# Nanobody variants against a KANL3/Tex30 alpha/beta hydrolase-like protein

The target is a KANL3/Tex30 alpha/beta hydrolase-like domain-containing protein.

Target sequence: MSNGQNAGIDEDQCAQLAKDNGWLWNRAEGNSGSKKVTLILAHGAGAPMDSALMNDMAARLAAQGIEVVRFEFPYMAQRRIDGRKRPPNQQALLLESWRQVYASLRPHVSGSLAIGGKSMGGRMASLVTDELGAEALVCLGYPFYAVGKPEKPRVAHLAELQTPTLIVQGERDALGNRETVEGYVLSKSIELLWLPAANHDLKPLKASGVTYEECLANTAQRIGQFLLTE

Starting nanobody, numbered sequentially rather than by an antibody scheme: EVQLVESGGGVVQPGGSLRLSCAASGFILSKYLMYWYRQAAGIERELIASIFRSGNTTYVDSVKGRFTISRDNSENTMYLQMNSLRAEDTGLYYCATFRRRGYKFEGVWGQGTLVTVSS

Here is the predicted structure of the unmutated complex.
Amino acid sequence: MSNGQNAGIDEDQCAQLAKDNGWLWNRAEGNSGSKKVTLILAHGAGAPMDSALMNDMAARLAAQGIEVVRFEFPYMAQRRIDGRKRPPNQQALLLESWRQVYASLRPHVSGSLAIGGKSMGGRMASLVTDELGAEALVCLGYPFYAVGKPEKPRVAHLAELQTPTLIVQGERDALGNRETVEGYVLSKSIELLWLPAANHDLKPLKASGVTYEECLANTAQRIGQFLLTE
Amino acid sequence: EVQLVESGGGVVQPGGSLRLSCAASGFILSKYLMYWYRQAAGIERELIASIFRSGNTTYVDSVKGRFTISRDNSENTMYLQMNSLRAEDTGLYYCATFRRRGYKFEGVWGQGTLVTVSS
């Protein structure tokens, strides 16, 4: 049997696997040394896996030496087919999607397999990451609470989270601003990276003197440091 | 030293049932994402079912409703109950997991157990 060990995957196999599963796969650029990391990156509630922000971040992470795999939750995959907007799937189906994607990809990845996402996608990832055994979790704009409802945070599971986690958060994020979030009890496994003057899409105020592109470049660099450092 | 050993394969008629076992040694099975795969002659191995650390399960569409993965933590054993078997279920069935070895994740596979569905 040729498959007694988890084998590496070549470029033609990656392309076919992505096509068969409806994934987008940005191959890591250059040589990242001895550590190899693949990140499964989920979209947020209102934007597809190939939105401008998702494309930009996937490309920047690949330039850092990270394999990036993107998928769509069923409601968004259906919207891609027929163009009709839909509310997100019920939570159980979103979590099932994460389980299926992770389980399908794990055998093809010989290195570390991390998960994460923008907004809702990252929150759903946070709910399954420990059960999946993911090497790391990366959240971009974690939705700690609904707008205007900081007293009803969605953080209980974060207090006990085991997976090493980086949450990249805008200081003025309407779904989790710095002042409010720093009052929450979060696991020691969670590192918060605060982006000065940035909103839920990680976009800083114009007056801050930092451009969106500079902010996203810095974000990708810090994610690379987090994922590629042992 | 880690090892997985499958058993329970055999010859069964269409519509019949079999229960496969996967006994783990050298690690605690319930702390890992565990898989069942199958391989028909001339075809690449296909993932068919998974059980997560939580006990949650996933199945591919072709077996959903007919196959059930479970585990018995006191026996450090995972099972695959296969009902309503069809000819296309014929193949070599493997259990597997993936674990870190140094800088890489490597598969731990059993030897496989043969299931033949034939009238």

All structures and binding outcomes described here are computed predictions, not measurements.

## 1. R100N

Let's talk about R100N: it is predicted to hurt binding badly. In the starting design, R100 in the binder's CDR3 forms a salt bridge with target E135 and a hydrogen bond with target S112. Asparagine instead bonds to the backbone of target S110 and G111, and the pose shifts, costing binder F105 its backbone hydrogen bond with S110 and its contact with E135. A short, neutral side chain seems a poor substitute for the charge pair. The starting design remains the incumbent.

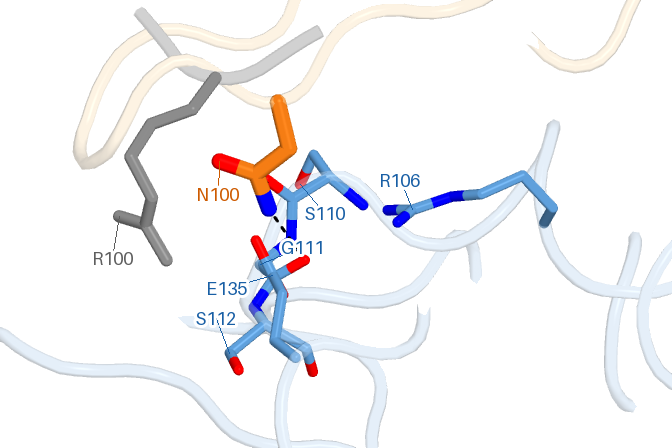
R100N, with the old side chain in gray, the new one in orange, and target R106, S110, G111, S112 and E135 in blue. These views use one predicted model apiece and draw its polar contacts as dashes; the description keeps to bonds found in a majority of the models.

## 2. Y35V

If Y35V is introduced into the binder, binding is expected to weaken sharply. Y35 in CDR1 rests against target A103 and R106 and hydrogen-bonds to the A103 backbone. With valine, the binder cannot be placed reliably on the target. Valine has neither the ring nor the hydroxyl, and either loss could matter on this helical surface. Y35 stays.

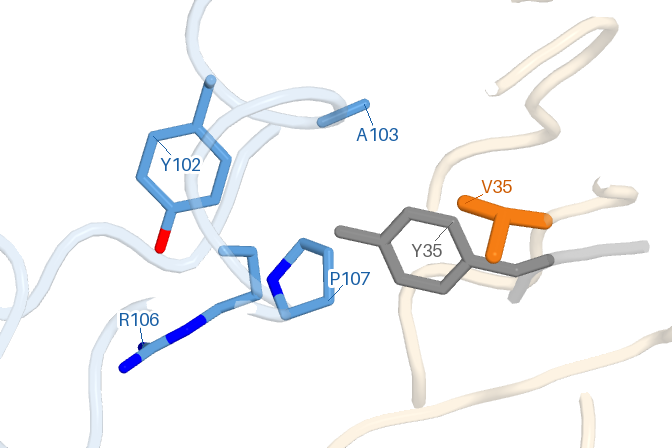
Y35V beside target Y102, A103, R106 and P107.

## 3. K104R

Set against the incumbent, the K104R variant is predicted to bind better. Lysine and arginine at this CDR3 position both only graze target S110, so the contacts do not explain the gain. K104R is carried forward in the new incumbent.

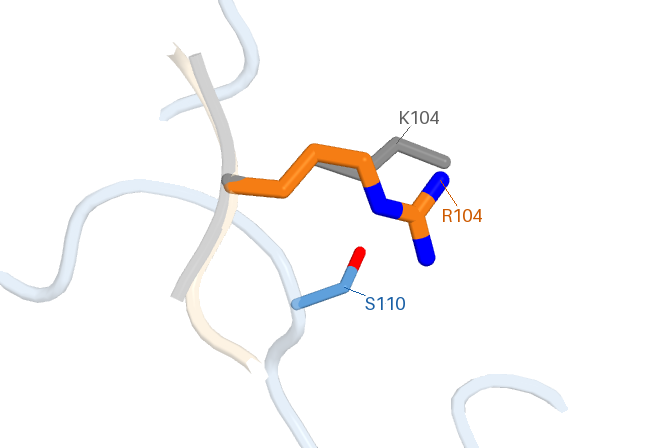
K104R next to target S110.

## 4. F98V

F98V on this target: a large predicted impairment. F98 in the binder's CDR3 lies against target I9, R106 and P107, whereas the valine variant yields no dependable model of the complex. A broad ring probably covers the proline and the arginine's side chain in a way that a small branched residue cannot. The incumbent keeps F98.

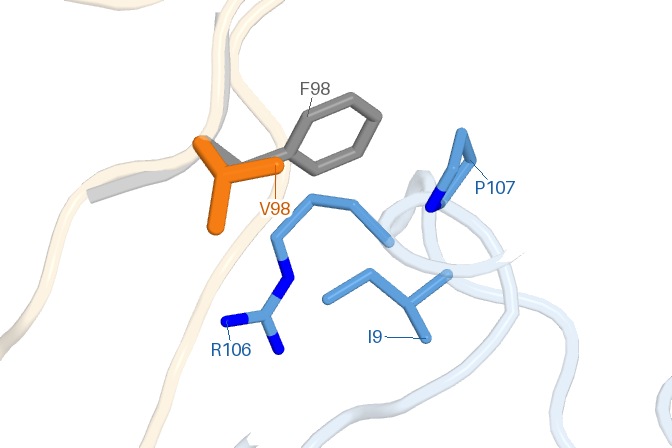
F98V laid onto the earlier design's pose, with target I9, R106 and P107.

## 5. N56S

If N56S is engineered into this binder, the target is predicted to find it a much looser partner. N56 in CDR2 touches target R99 and hydrogen-bonds to target E131. Serine keeps the R99 contact but loses the bond, presumably because it is too short. A new salt bridge between binder K64 and target E96 does not make up the difference, and the mutation is dropped.

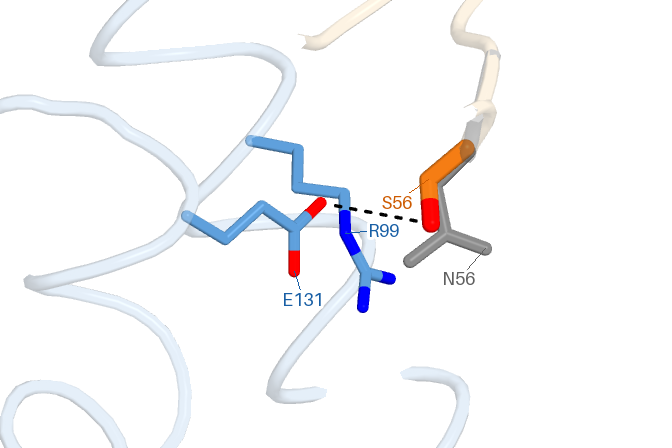
N56S with target R99 and E131.

## 6. F52Y

The F52Y variant is modelled as a far worse binder than the incumbent. F52 in CDR2 nestles against target R99, E131 and L132. Tyrosine adds only a hydroxyl, yet the prediction no longer settles on a binding mode. The site may lack room or a bonding partner for that polar tip, though there are no reliable new contacts to confirm this. F52 is retained.

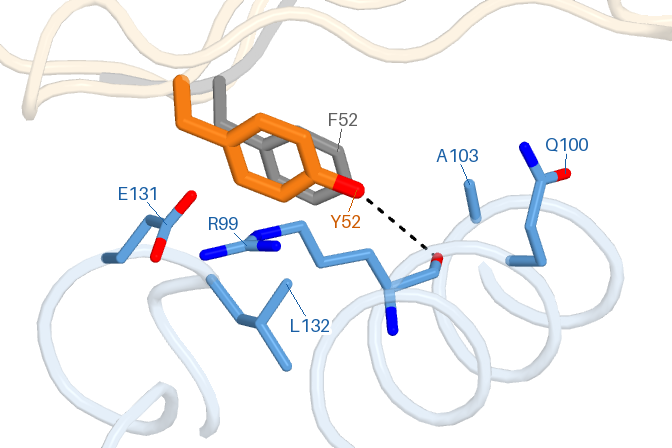
F52Y among target R99, Q100, A103, E131 and L132.

## 7. F105N

Consider F105N, which is computed to hurt binding severely. F105 in the binder's CDR3 lies against target R106, G111 and E135, and its backbone hydrogen-bonds to that of target S110. Asparagine preserves this bond and the R106 contact, touches S110 and bonds to the G111 backbone, but no longer reaches E135. The extra hydrogen bond apparently cannot replace the ring's surface. The incumbent is unchanged.

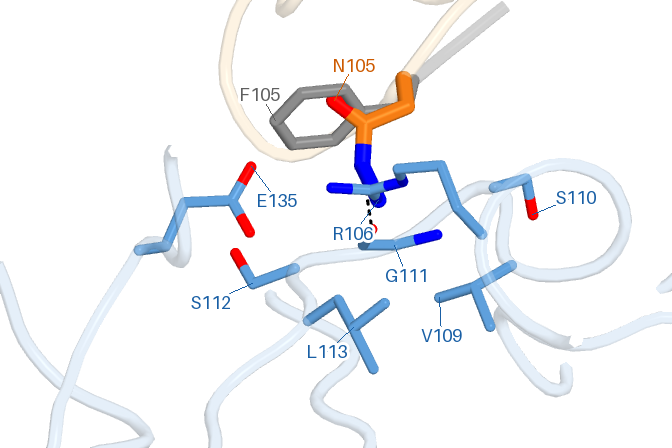
F105N near target R106, S110, G111 and E135.

## 8. R100K+F105Y

R100K+F105Y on this target: a predicted improvement. Both mutations are in CDR3. Binder K100 maintains the salt bridge that arginine makes with target E135. Binder Y105 keeps the contacts with target R106 and G111 and the backbone bond to S110, while also leaning on S110 and hydrogen-bonding to E135.

An aromatic ring with a polar tip plausibly suits a loop surface bordered by a carboxylate. However, neither mutation is tested alone, so the credit belongs to the pair. Both join K104R in the incumbent.

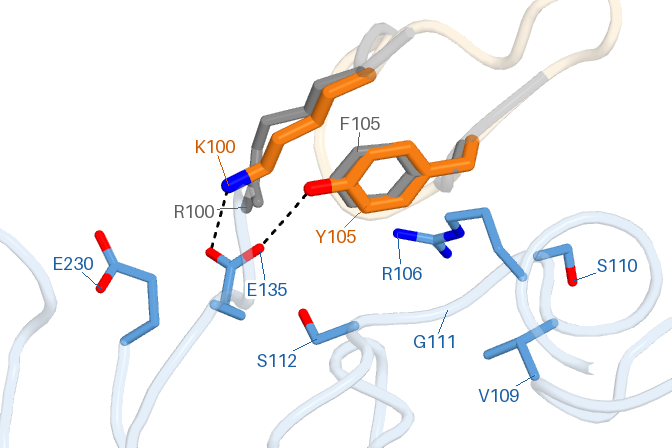
R100K+F105Y with target R106, S110, G111, S112 and E135.

## 9. R104S

Introducing R104S is expected to weaken binding. In the current incumbent, binder R104 is more engaged than it is in variant 3, hydrogen-bonding to target S110 and to the backbone of target N6. Serine makes only a glancing contact with S110. Arginine's length and multiple donors probably let it link these two target loops, and it is kept.

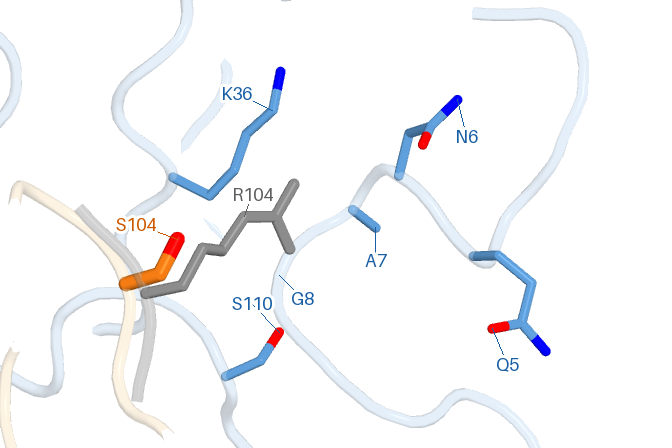
R104S near target Q5, N6, A7, K36 and S110.

## 10. Y103L

Compared with the incumbent, the Y103L variant has better predicted binding. Tyrosine and leucine at this CDR3 position both sit against S34 in a target loop. The aromatic ring and hydroxyl seem dispensable here, but the contacts do not show why leucine is preferred. Y103L is carried forward.

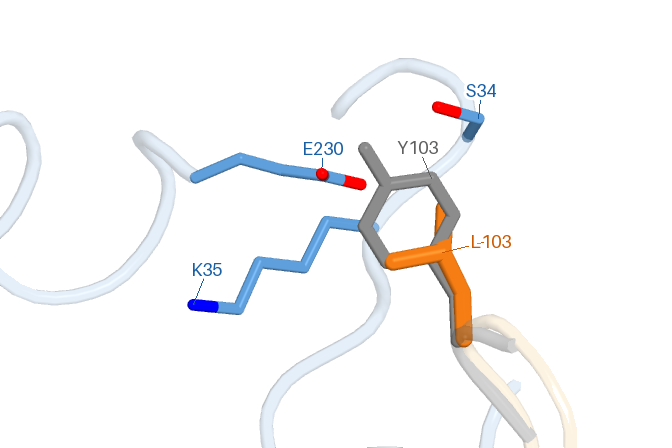
Y103L beside target S34, K35 and E230.

## 11. R53K

R53K on this target: a predicted wash. R53 in the binder's CDR2 hydrogen-bonds to the backbone of target D130 and rests on E131, while lysine only brushes D130, E131 and G133. Nearby, binder N56 gains packing against target E131, and binder F52 loses contact with target A103. The arginine's bond appears to add little, or its loss is offset. With no gain, the incumbent stands.

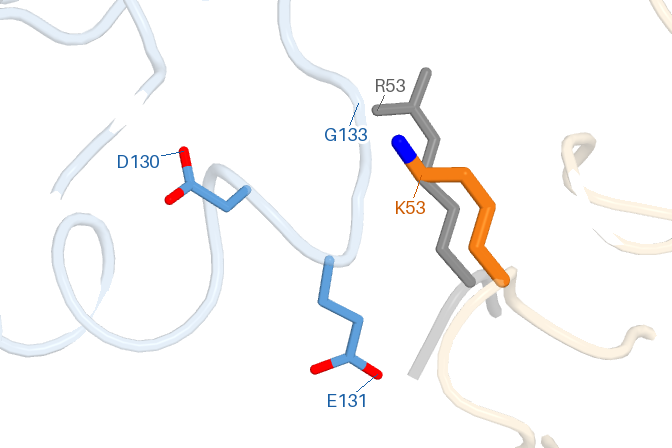
R53K with target D130, E131 and G133.

## 12. R53P+T57V

With R53P+T57V built into CDR2, the binder is expected to be about as tight a partner as the incumbent. Proline gives up the bond to target D130 and scarcely meets E131. Binder T57 only skims target E96, and valine there has no consistent contact.

Elsewhere, binder Y37 gains contact with target P107 and binder F52 with target Y102, while binder R104 loses its hydrogen bond to target S110. The result fits a tolerant position 53, although opposing effects could be cancelling. Neither mutation is adopted.

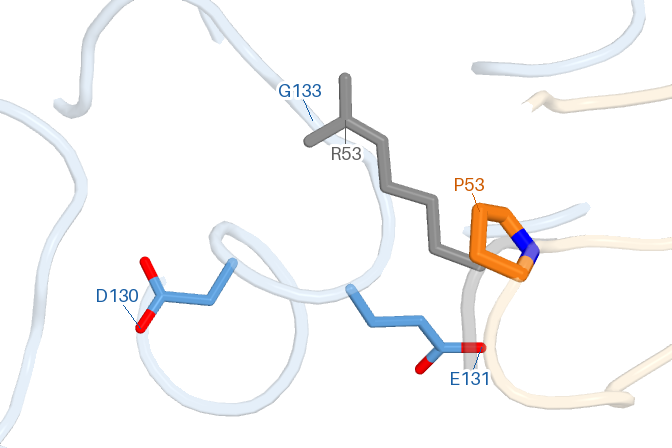
R53P with target D130, E131 and G133.

## 13. N56R

Take N56R, which is predicted to hurt binding greatly. Arginine at this CDR2 position still touches target R99, but it loses asparagine's hydrogen bond to target E131 and brings a positive charge close to that of R99. Binder T58 also loses its contacts with target R99 and Q100. Repulsion probably contributes, and the missing E131 bond is a loss shared with N56S. N56 stays.

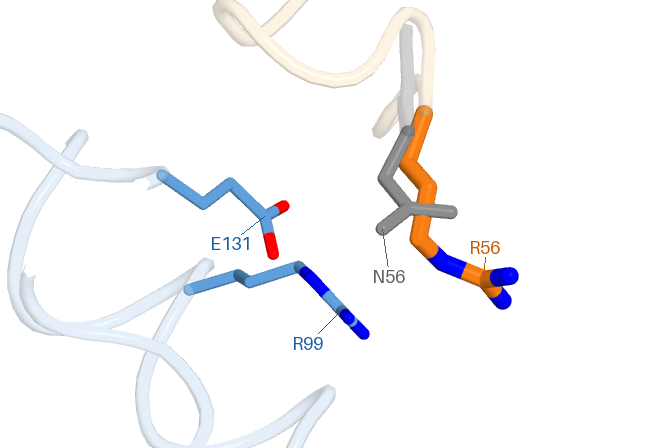
N56R with target R99 and E131.

## 14. Y105N

If Y105N is introduced, modelled binding weakens drastically. Asparagine keeps the contacts with target R106 and S110 and the backbone bond to S110, but loses the G111 contact and the hydrogen bond to E135. Binder L33 and F52 also lose contact with target A103, and binder R104 no longer rests against S110. As with F105N, the likely lesson is that this CDR3 position needs a ring. The incumbent holds.

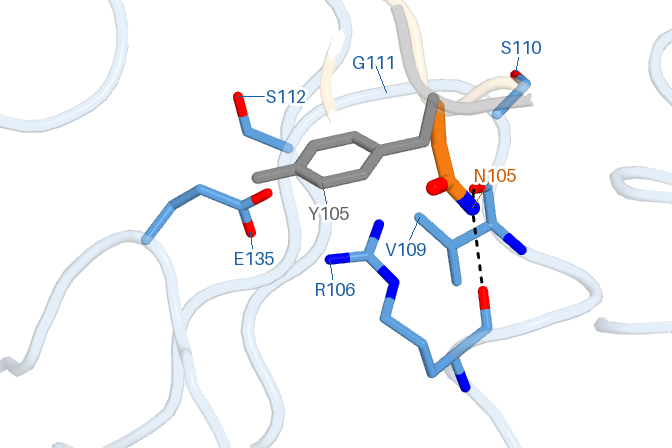
Y105N near target R106, S110, G111 and E135.

## The final design

The best design overall comes from variant 10 and carries R100K+Y103L+K104R+F105Y, all in CDR3. It is predicted to bind far better than the start, and its interface is modelled with confidence.

Final sequence: EVQLVESGGGVVQPGGSLRLSCAASGFILSKYLMYWYRQAAGIERELIASIFRSGNTTYVDSVKGRFTISRDNSENTMYLQMNSLRAEDTGLYYCATFRKRGLRYEGVWGQGTLVTVSS

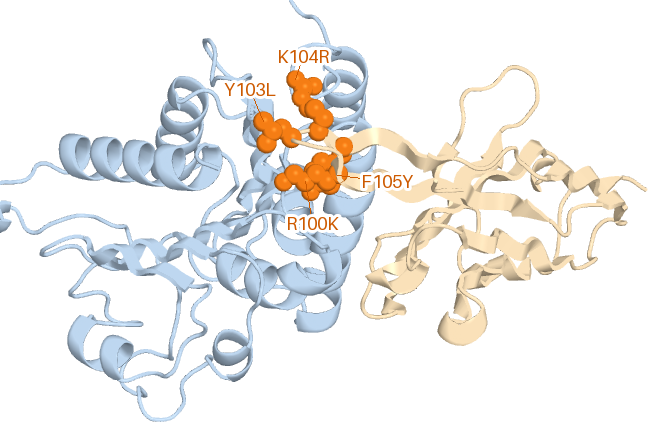
The final complex, with the target in pale blue, the binder in pale orange, and side chains that differ from the start as orange spheres.

## What this target wants from a binder

The predictions favor aromatic side chains on the target's helical surface: binder Y35 at target A103 and R106, binder F98 at R106 and P107, and binder F52 at R99, A103 and L132. Beside these, they favor a neutral asparagine at binder position 56, which can bond to target E131 while lying against R99.

Facing the target's loops, they favor a positive residue at binder position 100 to pair with target E135, and an aromatic residue at 105, with K100 and Y105 the best combination tried. They also prefer arginine at binder position 104, reaching target Q5, N6 and S110, and leucine over tyrosine at 103. Binder position 53 appears tolerant.

The changes to avoid, as modelled, are shrinking the binder's rings at 35, 98 or 105, adding a hydroxyl at 52, placing serine or arginine at 56, and using short, neutral side chains at 100 or 104.